Q: The target is the Rho-binding antiterminator from Pseudoalteromonas: MLSCEQHDYLEVACVYHFELEVTTTDGHSYLGLAKDVRYENKTQCLVLESGSVQNAVSIAQITSLVALTDNPYFQRVDAGF

The starting antibody Fv, with heavy (HC) and light (LC) chains each numbered sequentially, is: VH: QVQLQQSGPELVKPGVSVKISCKASGYTFTDHNFYWVKQRPGQGLEWIGWIFPSEEWTKYNEKFKGKATLTADTSSSTASMQLSSLTSEDSAVYFCARSEHNIMEYWGQGTSVTVSS VL: DIVLTQSPASLAVSLGQRATISCRASESFSLSLSSGMNWYQQKPGQPPKLLIYRASKLASGIPARFSGSGSRTDFTLTINPVEADDVATYYCQQKYEGKRTFGSGTKLEIK

Predicted starting complex, target first:
């Protein structure tokens, strides 16, 4: 699970639309521009946009975030545990 | 479609500065890093630096600190590079590029700068 | 900083044969989306054109006769079969830690 500090990196990514590679507990990876954090299906989700398609990724299930956009905040964030 | 249109060739004398521009179209300018690359005649490619346009965050190759200054104008979707105190070593073609998936995939046509006495 | 050394500096290959270009990194690195080895083709008077990314992934629109392999410090671009349109200079390029570096380049000619 992401720490409070790691959630701040998600917020920054959404403000500036960083391209992220996001890996989840089941081993799947998702690629896209970070657009928003919102509730979908009673879970808090990160919205990623790839082309015209949006995908919602459960934040509780995120194991890693990789910033593909060069930025001064982070390059890689690994969730604890 | 992504397009990067660079400014025209420059013939300049040593000691002056020049500003090269790169106008972007076909995408959201503020969503992507911009990259600058130098190529001297008959030589290889050298990375100069990158800029993130909305905040003008930059990172420079140490070789080009003090030589190159990267800026961006979001209202005109234009990235610019200023080269200062020009010498013959600065005579080159300069490319701008935009990333896709962390890769310099889209390139401008290049801007030739010739420094002669 | 990583230095990328390409060999050979120039290469002459008969049409229809195999060309092999090597790129050696001065330090080992992983092949992640945030870092990796890319290959570019450049023809005179043109900007570089992406061929291969993350060491082995073929870029969109690039014919399958181009391939890449390698890991850690040793990377290879293979062109098989070589065609006349492949006369160009080839560069490896690595991204790590927000930086980029290009290899020294390999000029391919048809003999």
């Amino acid at each position: 699970m992401l720490s409070c500090e790691q959630h701040d990196y998600l917020e920054v990514a959404c403000v500036y639309h960083f391209e992220l590679e996001v890996t989840t507990t089941d081993g799947h990876s998702y690629l896209g521009l970070a657009k928003d954090v919102r509730y979908e299906n009673k879970t808090q989700c990160l919205v990623l946009e790839s082309g015209s398609v949006q995908n919602a990724v459960s934040i509780a299930q995120i194991t890693s975030l990789v910033a593909l956009t060069d930025n001064p905040y982070f390059q890689r964030v690994d969730a604890g545990f | 479609q992504v397009q990067l249109q660079q400014s025209g060739p420059e013939l300049v004398k040593p000691g002056v500065s020049v500003k090269i521009s790169c106008k972007a179209s076909g995408y959201t300018f503020t969503d992507h890093n911009f990259y600058w690359v130098k190529q001297r005649p008959g030589q290889g490619l050298e990375w100069i630096g990158w800029i993130f346009p909305s905040e003008e965050w930059t990172k420079y190759n140490e070789k080009f600190k003090g030589k190159a200054t990267l800026t961006a104008d979001t209202s005109s979707s234009t990235a610019s590079m200023q080269l200062s105190s020009l010498t013959s070593e600065d005579s080159a073609v300069y490319f701008c590029a935009r990333s896709e998936h962390n890769i310099m995939e889209y390139w401008g046509q290049g801007t030739s700068v010739t420094v002669s006495s | 900083d990583i230095v990328l050394t390409q060999s050979p500096a120039s290469l002459a290959v008969s049409l229809g044969q195999r060309a092999t270009i090597s790129c050696r990194a001065s330090e080992s690195f992983s092949l992640s989306l945030s870092s990796g080895m890319n290959w570019y083709q450049q023809k005179p008077g043109q900007p570089p054109k992406l061929l291969i990314y993350r060491a082995s992934k073929l870029a969109s629109g690039i014919p399958a006769r181009f391939s890449g392999s390698g890991s850690r410090t040793d990377f290879t671009l293979t062109i098989n079969p070589v065609e006349a349109d492949d006369v160009a200079t080839y560069y490896c390029q690595q991204k790590y830690e927000g930086k980029r570096t290009f290899g020294s380049g390999t000029k391919l000619e048809i003999k």

A: All structures and outcomes here are computed predictions, judged at the binding interface rather than measured.

Q: The first design has W to F at HC position 57 and K to R at LC position 95. HC W57 packs against target Y16, F18, N71, P72 and Y73; LC K95 forms a salt bridge with target D70. Does this improve, impair or maintain predicted binding?

A: It likely impairs it. No reliable pose emerges, though the smaller ring may cover that broad patch less well.

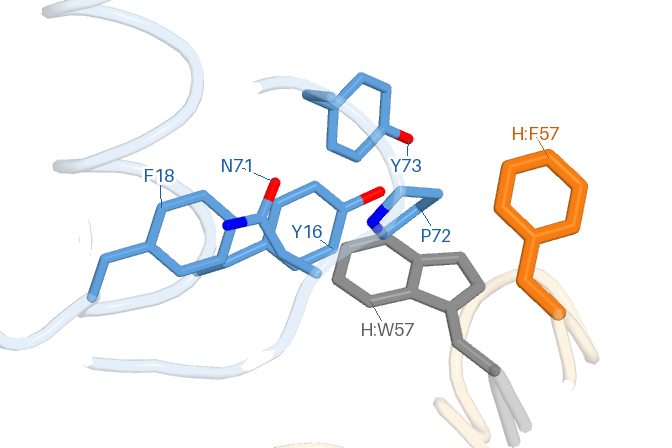
W to F at HC position 57 beside target Y16, F18 and N71–Y73, with the old side chain gray, the new orange and target residues blue. The close-ups each come from a single predicted structure, whose polar contacts are dashed; a bond that most other predictions lack is treated as absent in the text.

Q: Next come S to F at HC position 54, N to F at HC 102 and S to L at LC 34. Originally, these respectively graze target Y16, rest on L68 and graze V66–L68. Does the hold loosen?

A: Yes, the predicted hold is reduced. The pose is uncertain, so crowding by larger side chains is only a guess.

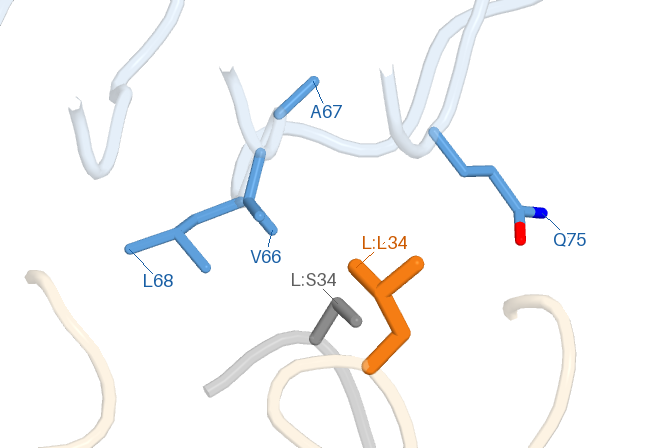
S to L at LC position 34, near target V66–L68 and Q75.

Q: Take N to Y at HC position 33 and L to F at LC 33. The asparagine hydrogen-bonds to target D70's backbone; the leucine lies against target E21 and L68. Is affinity expected to increase?

A: No, a decrease is expected, without a dependable pose. Tyrosine may be too long to keep that backbone bond.

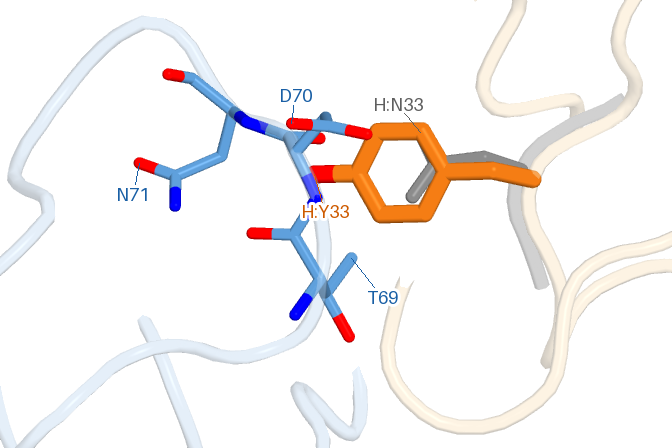
N to Y at HC position 33, overlaid on the earlier pose by target T69–N71.

Q: Estimate the effect of S to N at HC position 54, E to D at HC 55 and L to V at LC 33. The serine brushes target Y16, the glutamate packs against it, and the leucine meets target E21 and L68.

A: They likely impair binding greatly. Placement is unreliable, but the shorter aspartate and valine may fall short of their partners.

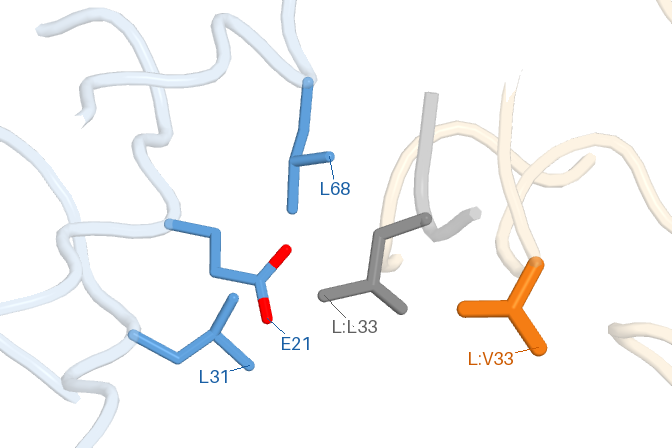
L to V at LC position 33, overlaid on the earlier pose by target E21, L31 and L68.

Q: Consider D to S at HC position 31, Y to F at HC 35 and L to G at LC 33. The first two originally hydrogen-bond to target H17 and D70 respectively; the leucine touches target E21 and L68. Is the hold reduced?

A: Yes, in the prediction, and the pose is doubtful. Each replacement removes a contacting group, so any could be responsible.

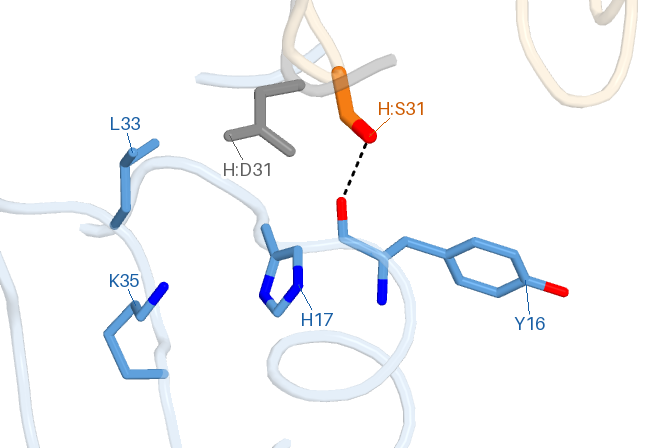
D to S at HC position 31, near target H17 and L33.

Q: Would W to K at HC position 50 and W to L at HC 57 raise affinity? HC W50 covers target D70 and N71, and HC W57 the Y16–Y73 patch.

A: No, a large decrease is expected, with no trustworthy pose. Neither replacement offers tryptophan's broad, flat surface, which may be why.

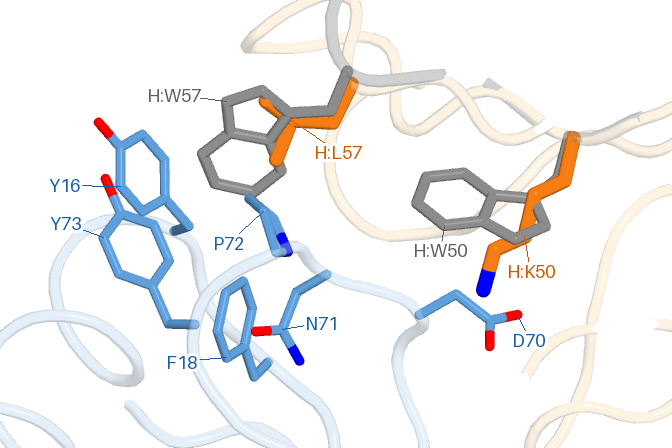
W to K at HC position 50 and W to L at HC 57, overlaid on the earlier pose by target Y16, F18 and D70–Y73.

Q: Assess N to A at HC position 102, L to D at LC 31 and K to R at LC 95. The asparagine rests on target L68, the leucine has no lasting contact, and the lysine pairs with target D70.

A: They likely improve binding, and become the baseline. HC A102 still meets L68, and LC D31 stays unengaged. LC R95 keeps the salt bridge and adds hydrogen bonds to target Q75 and the A67 backbone. Those may help, but arginine also appeared in a losing design, so credit is unclear.

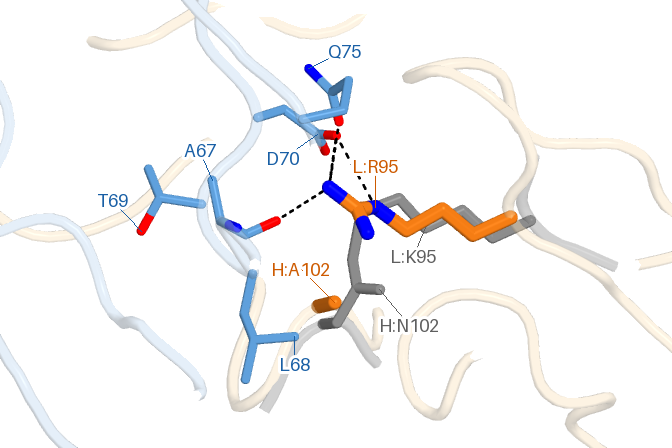
N to A at HC position 102 and K to R at LC 95, near target A67–D70 and Q75.

Q: Do S to A at HC position 54 and A to G at HC 102 weaken the hold? The old residues skim target Y16 and pack against target L68, respectively.

A: No, the predicted hold becomes firmer, and both carry forward. HC A54 still skims Y16, HC G102 only grazes target E19 and L68, and HC F52 gains packing with target F18. LC R95 loses its bond to target Q75. Small residues may let the loops settle, though the contacts explain little.

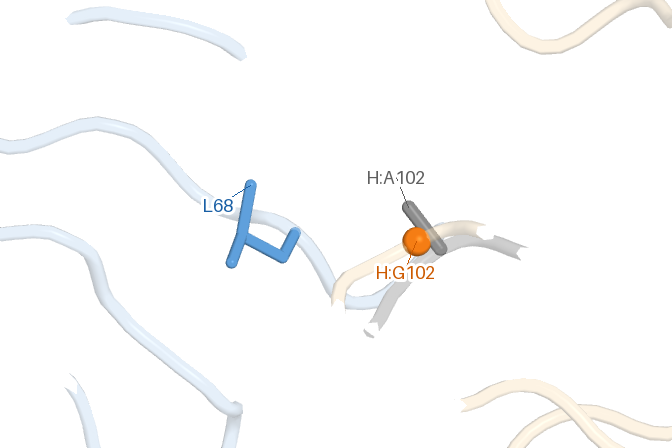
A to G at HC position 102, beside target L68.

Q: Is higher affinity expected from D to E at HC position 31 and F to G at HC 52? The aspartate bonds to target H17 and touches target L33; the ring lies against target Y16, F18 and T69.

A: No, a decrease is expected. Neither new residue keeps a stable contact. Glycine probably leaves a gap, and glutamate may overreach H17.

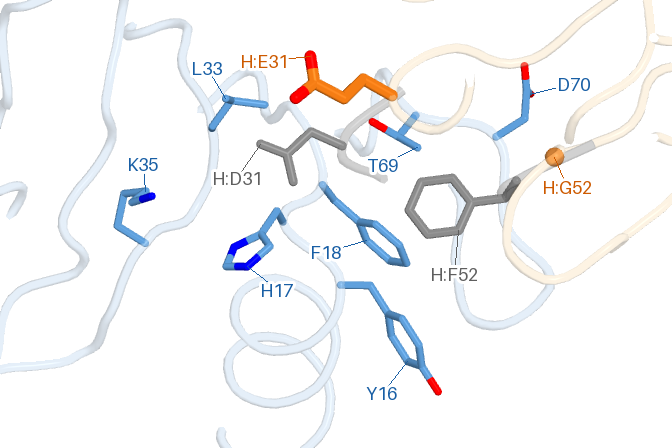
D to E at HC position 31 and F to G at HC 52, near target Y16–F18, L33 and T69.

Q: Estimate the effect of R to K at LC position 95 and G to S at LC 98. The arginine engages target D70 and the A67 backbone; the glycine just brushes target D70 and Q75.

A: They likely improve binding, giving a new baseline. The restored lysine keeps only the salt bridge, while LC S98 hydrogen-bonds to D70 and Q75. Its hydroxyl plausibly outweighs the lost backbone bond.

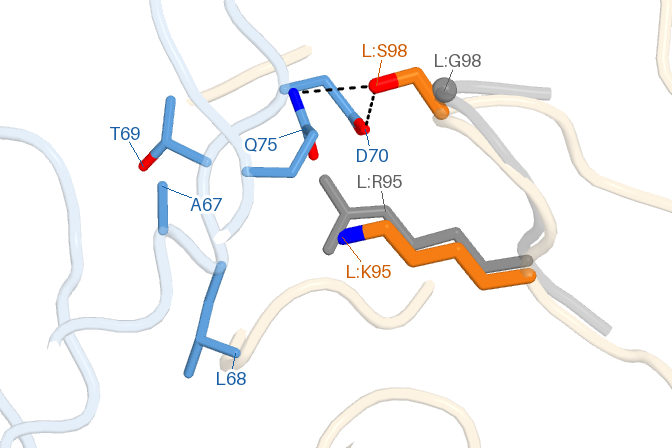
R to K at LC position 95 and G to S at LC 98, near target A67, D70 and Q75.

Q: LC S34 makes slight contact with target V66 and L68. Does S to I at position 34 reduce the hold?

A: No, it is predicted to tighten, and this becomes the baseline. Isoleucine packs against target Q75, LC L33 reaches target V66, and LC D31 forms a salt bridge with target R76, although LC K95 loses its bridge to target D70. The branched side chain may reseat the loop. Leucine here lost earlier, but alongside other replacements.

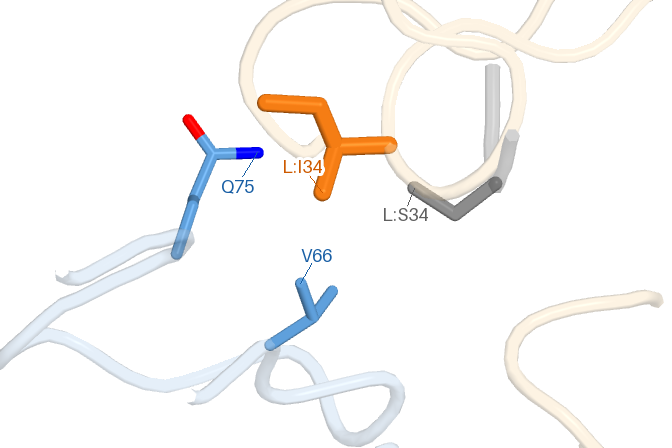
S to I at LC position 34 near target V66 and Q75, with the old binder overlaid on the new pose.

Q: Should HC replacements Y to H at position 35, W to F at 50 and H to Y at 101 increase affinity? The old residues respectively bond to target D70, cover D70 and N71, and bond to E19 through both backbone and side chain.

A: No, a decrease is expected. HC H35 loses D70, HC F50 loses N71, and HC Y101 packs more widely but keeps only its backbone bond to E19. These losses apparently outweigh new contacts elsewhere.

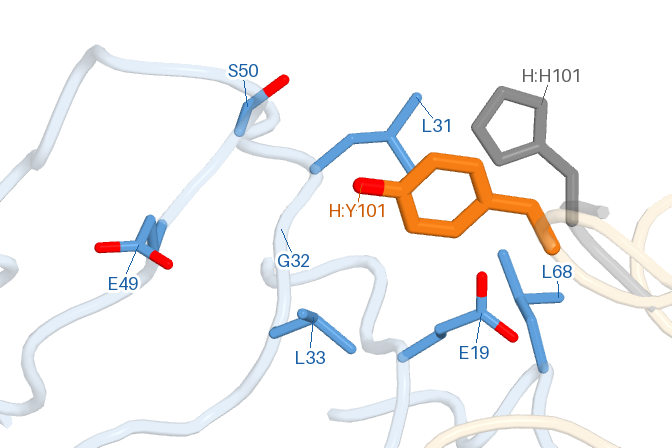
H to Y at HC position 101, near target E19, L31, G32 and L68.

Q: HC F52 now rests on target Y16 and T69. How does F to Y at position 52 affect binding?

A: It likely impairs it. Tyrosine hydrogen-bonds to Y16's backbone but stops packing against that residue, and HC E55 loses its own bond to Y16. A purely nonpolar ring seems to fit better.

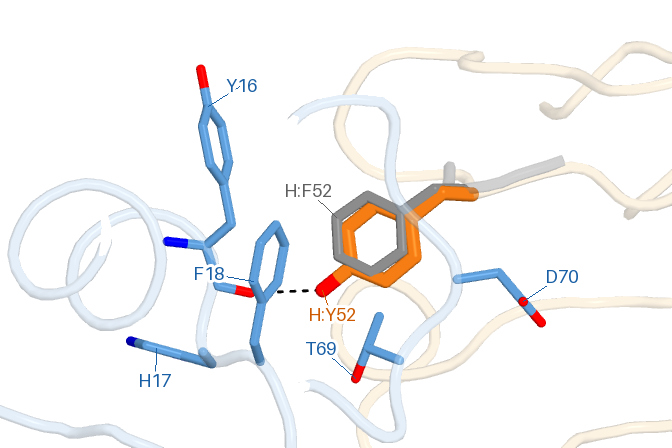
F to Y at HC position 52, near target Y16 and T69.

Q: Do D to V at HC position 31 and N to S at HC 33 loosen the hold? The old residues hydrogen-bond to target H17 and the D70 backbone, respectively.

A: Yes, the predicted hold is greatly reduced. Valine merely packs against H17, serine scarcely reaches D70, and LC S98 also loses its D70 bond. Two polar anchors disappearing together may unsettle their neighbors.

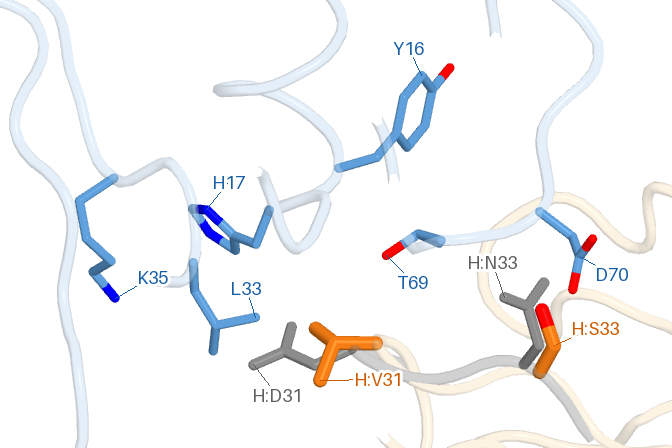
D to V at HC position 31 and N to S at HC 33, near target H17 and D70.

Q: Are D to Y at HC position 31 and S to P at LC 98 expected to raise affinity? The old residues hydrogen-bond to target H17 and D70, respectively.

A: No, a decrease is expected. Tyrosine preserves packing with target H17 and L33, but both hydrogen bonds vanish. Packing alone seems a poor substitute.

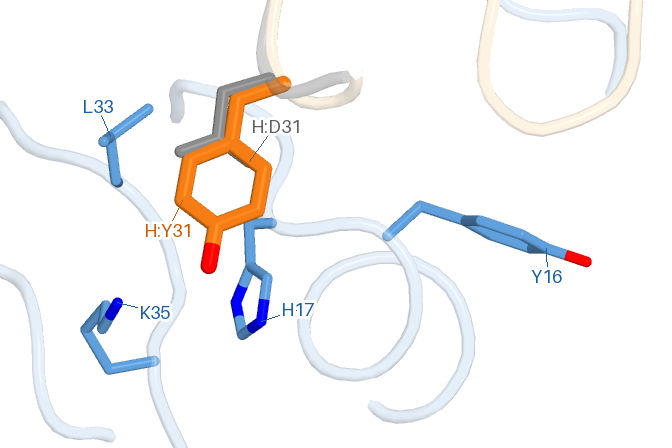
D to Y at HC position 31, near target H17 and L33.

Q: Estimate the effect of F to A at HC position 52, which packs against target Y16 and T69, with I to N at LC 34, which meets target Q75.

A: They likely impair binding greatly. Both positions lose contact, and HC D31 lets go of target H17. Their nonpolar bulk probably supports the surrounding interface.

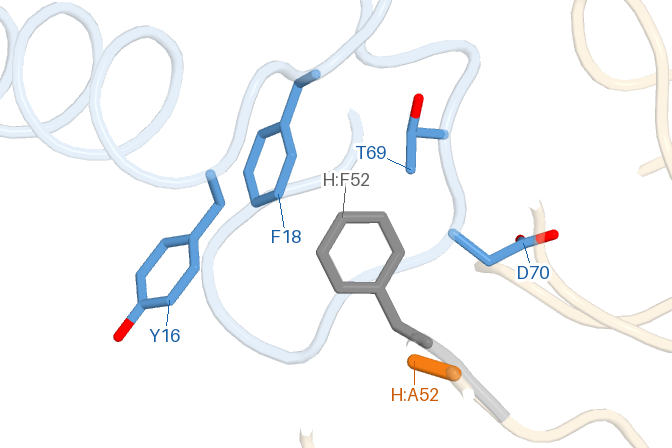
F to A at HC position 52, near target Y16 and T69.

Q: Which design is best overall?

A: The one that adds isoleucine at LC 34, with a confident pose and far better predicted binding than the start. It also carries HC A54 and G102 and LC D31 and S98: VH: QVQLQQSGPELVKPGVSVKISCKASGYTFTDHNFYWVKQRPGQGLEWIGWIFPAEEWTKYNEKFKGKATLTADTSSSTASMQLSSLTSEDSAVYFCARSEHGIMEYWGQGTSVTVSS VL: DIVLTQSPASLAVSLGQRATISCRASESFSDSLISGMNWYQQKPGQPPKLLIYRASKLASGIPARFSGSGSRTDFTLTINPVEADDVATYYCQQKYESKRTFGSGTKLEIK

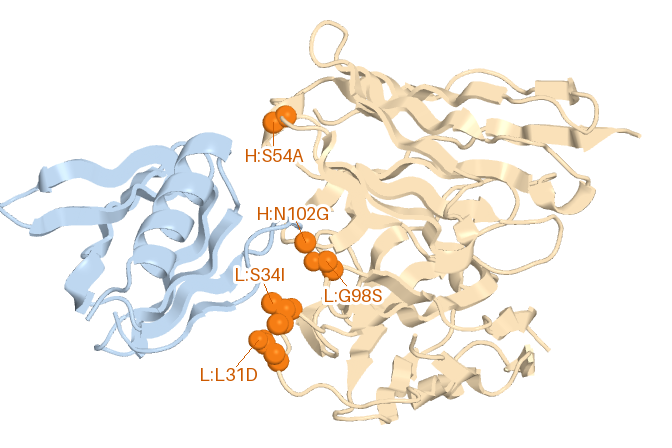
The final complex, with the target pale blue, the binder pale orange and side chains differing from the start as orange spheres.

Q: What does this target want from a binder?

A: The predictions favor polar partners around target D70 (HC N33 and Y35, LC S98 and R100), with HC D31 bonding to target H17 and HC H101 to target E19. They favor broad aromatics at HC 50, 52 and 57 over the target's Y16, F18 and T69–Y73 surface. On the LC, they favor nonpolar L33 and I34 against target V66 and Q75, acidic D31 facing target R76, and basic R54 facing target E21. Small residues appear to suit HC 54 and 102.

They argue against shrinking the aromatics, adding a hydroxyl at HC 52, or trading hydrogen bonds for bulk. Only isoleucine at LC 34 and tyrosine at HC 52 are tested alone, so the other preferences are less certain.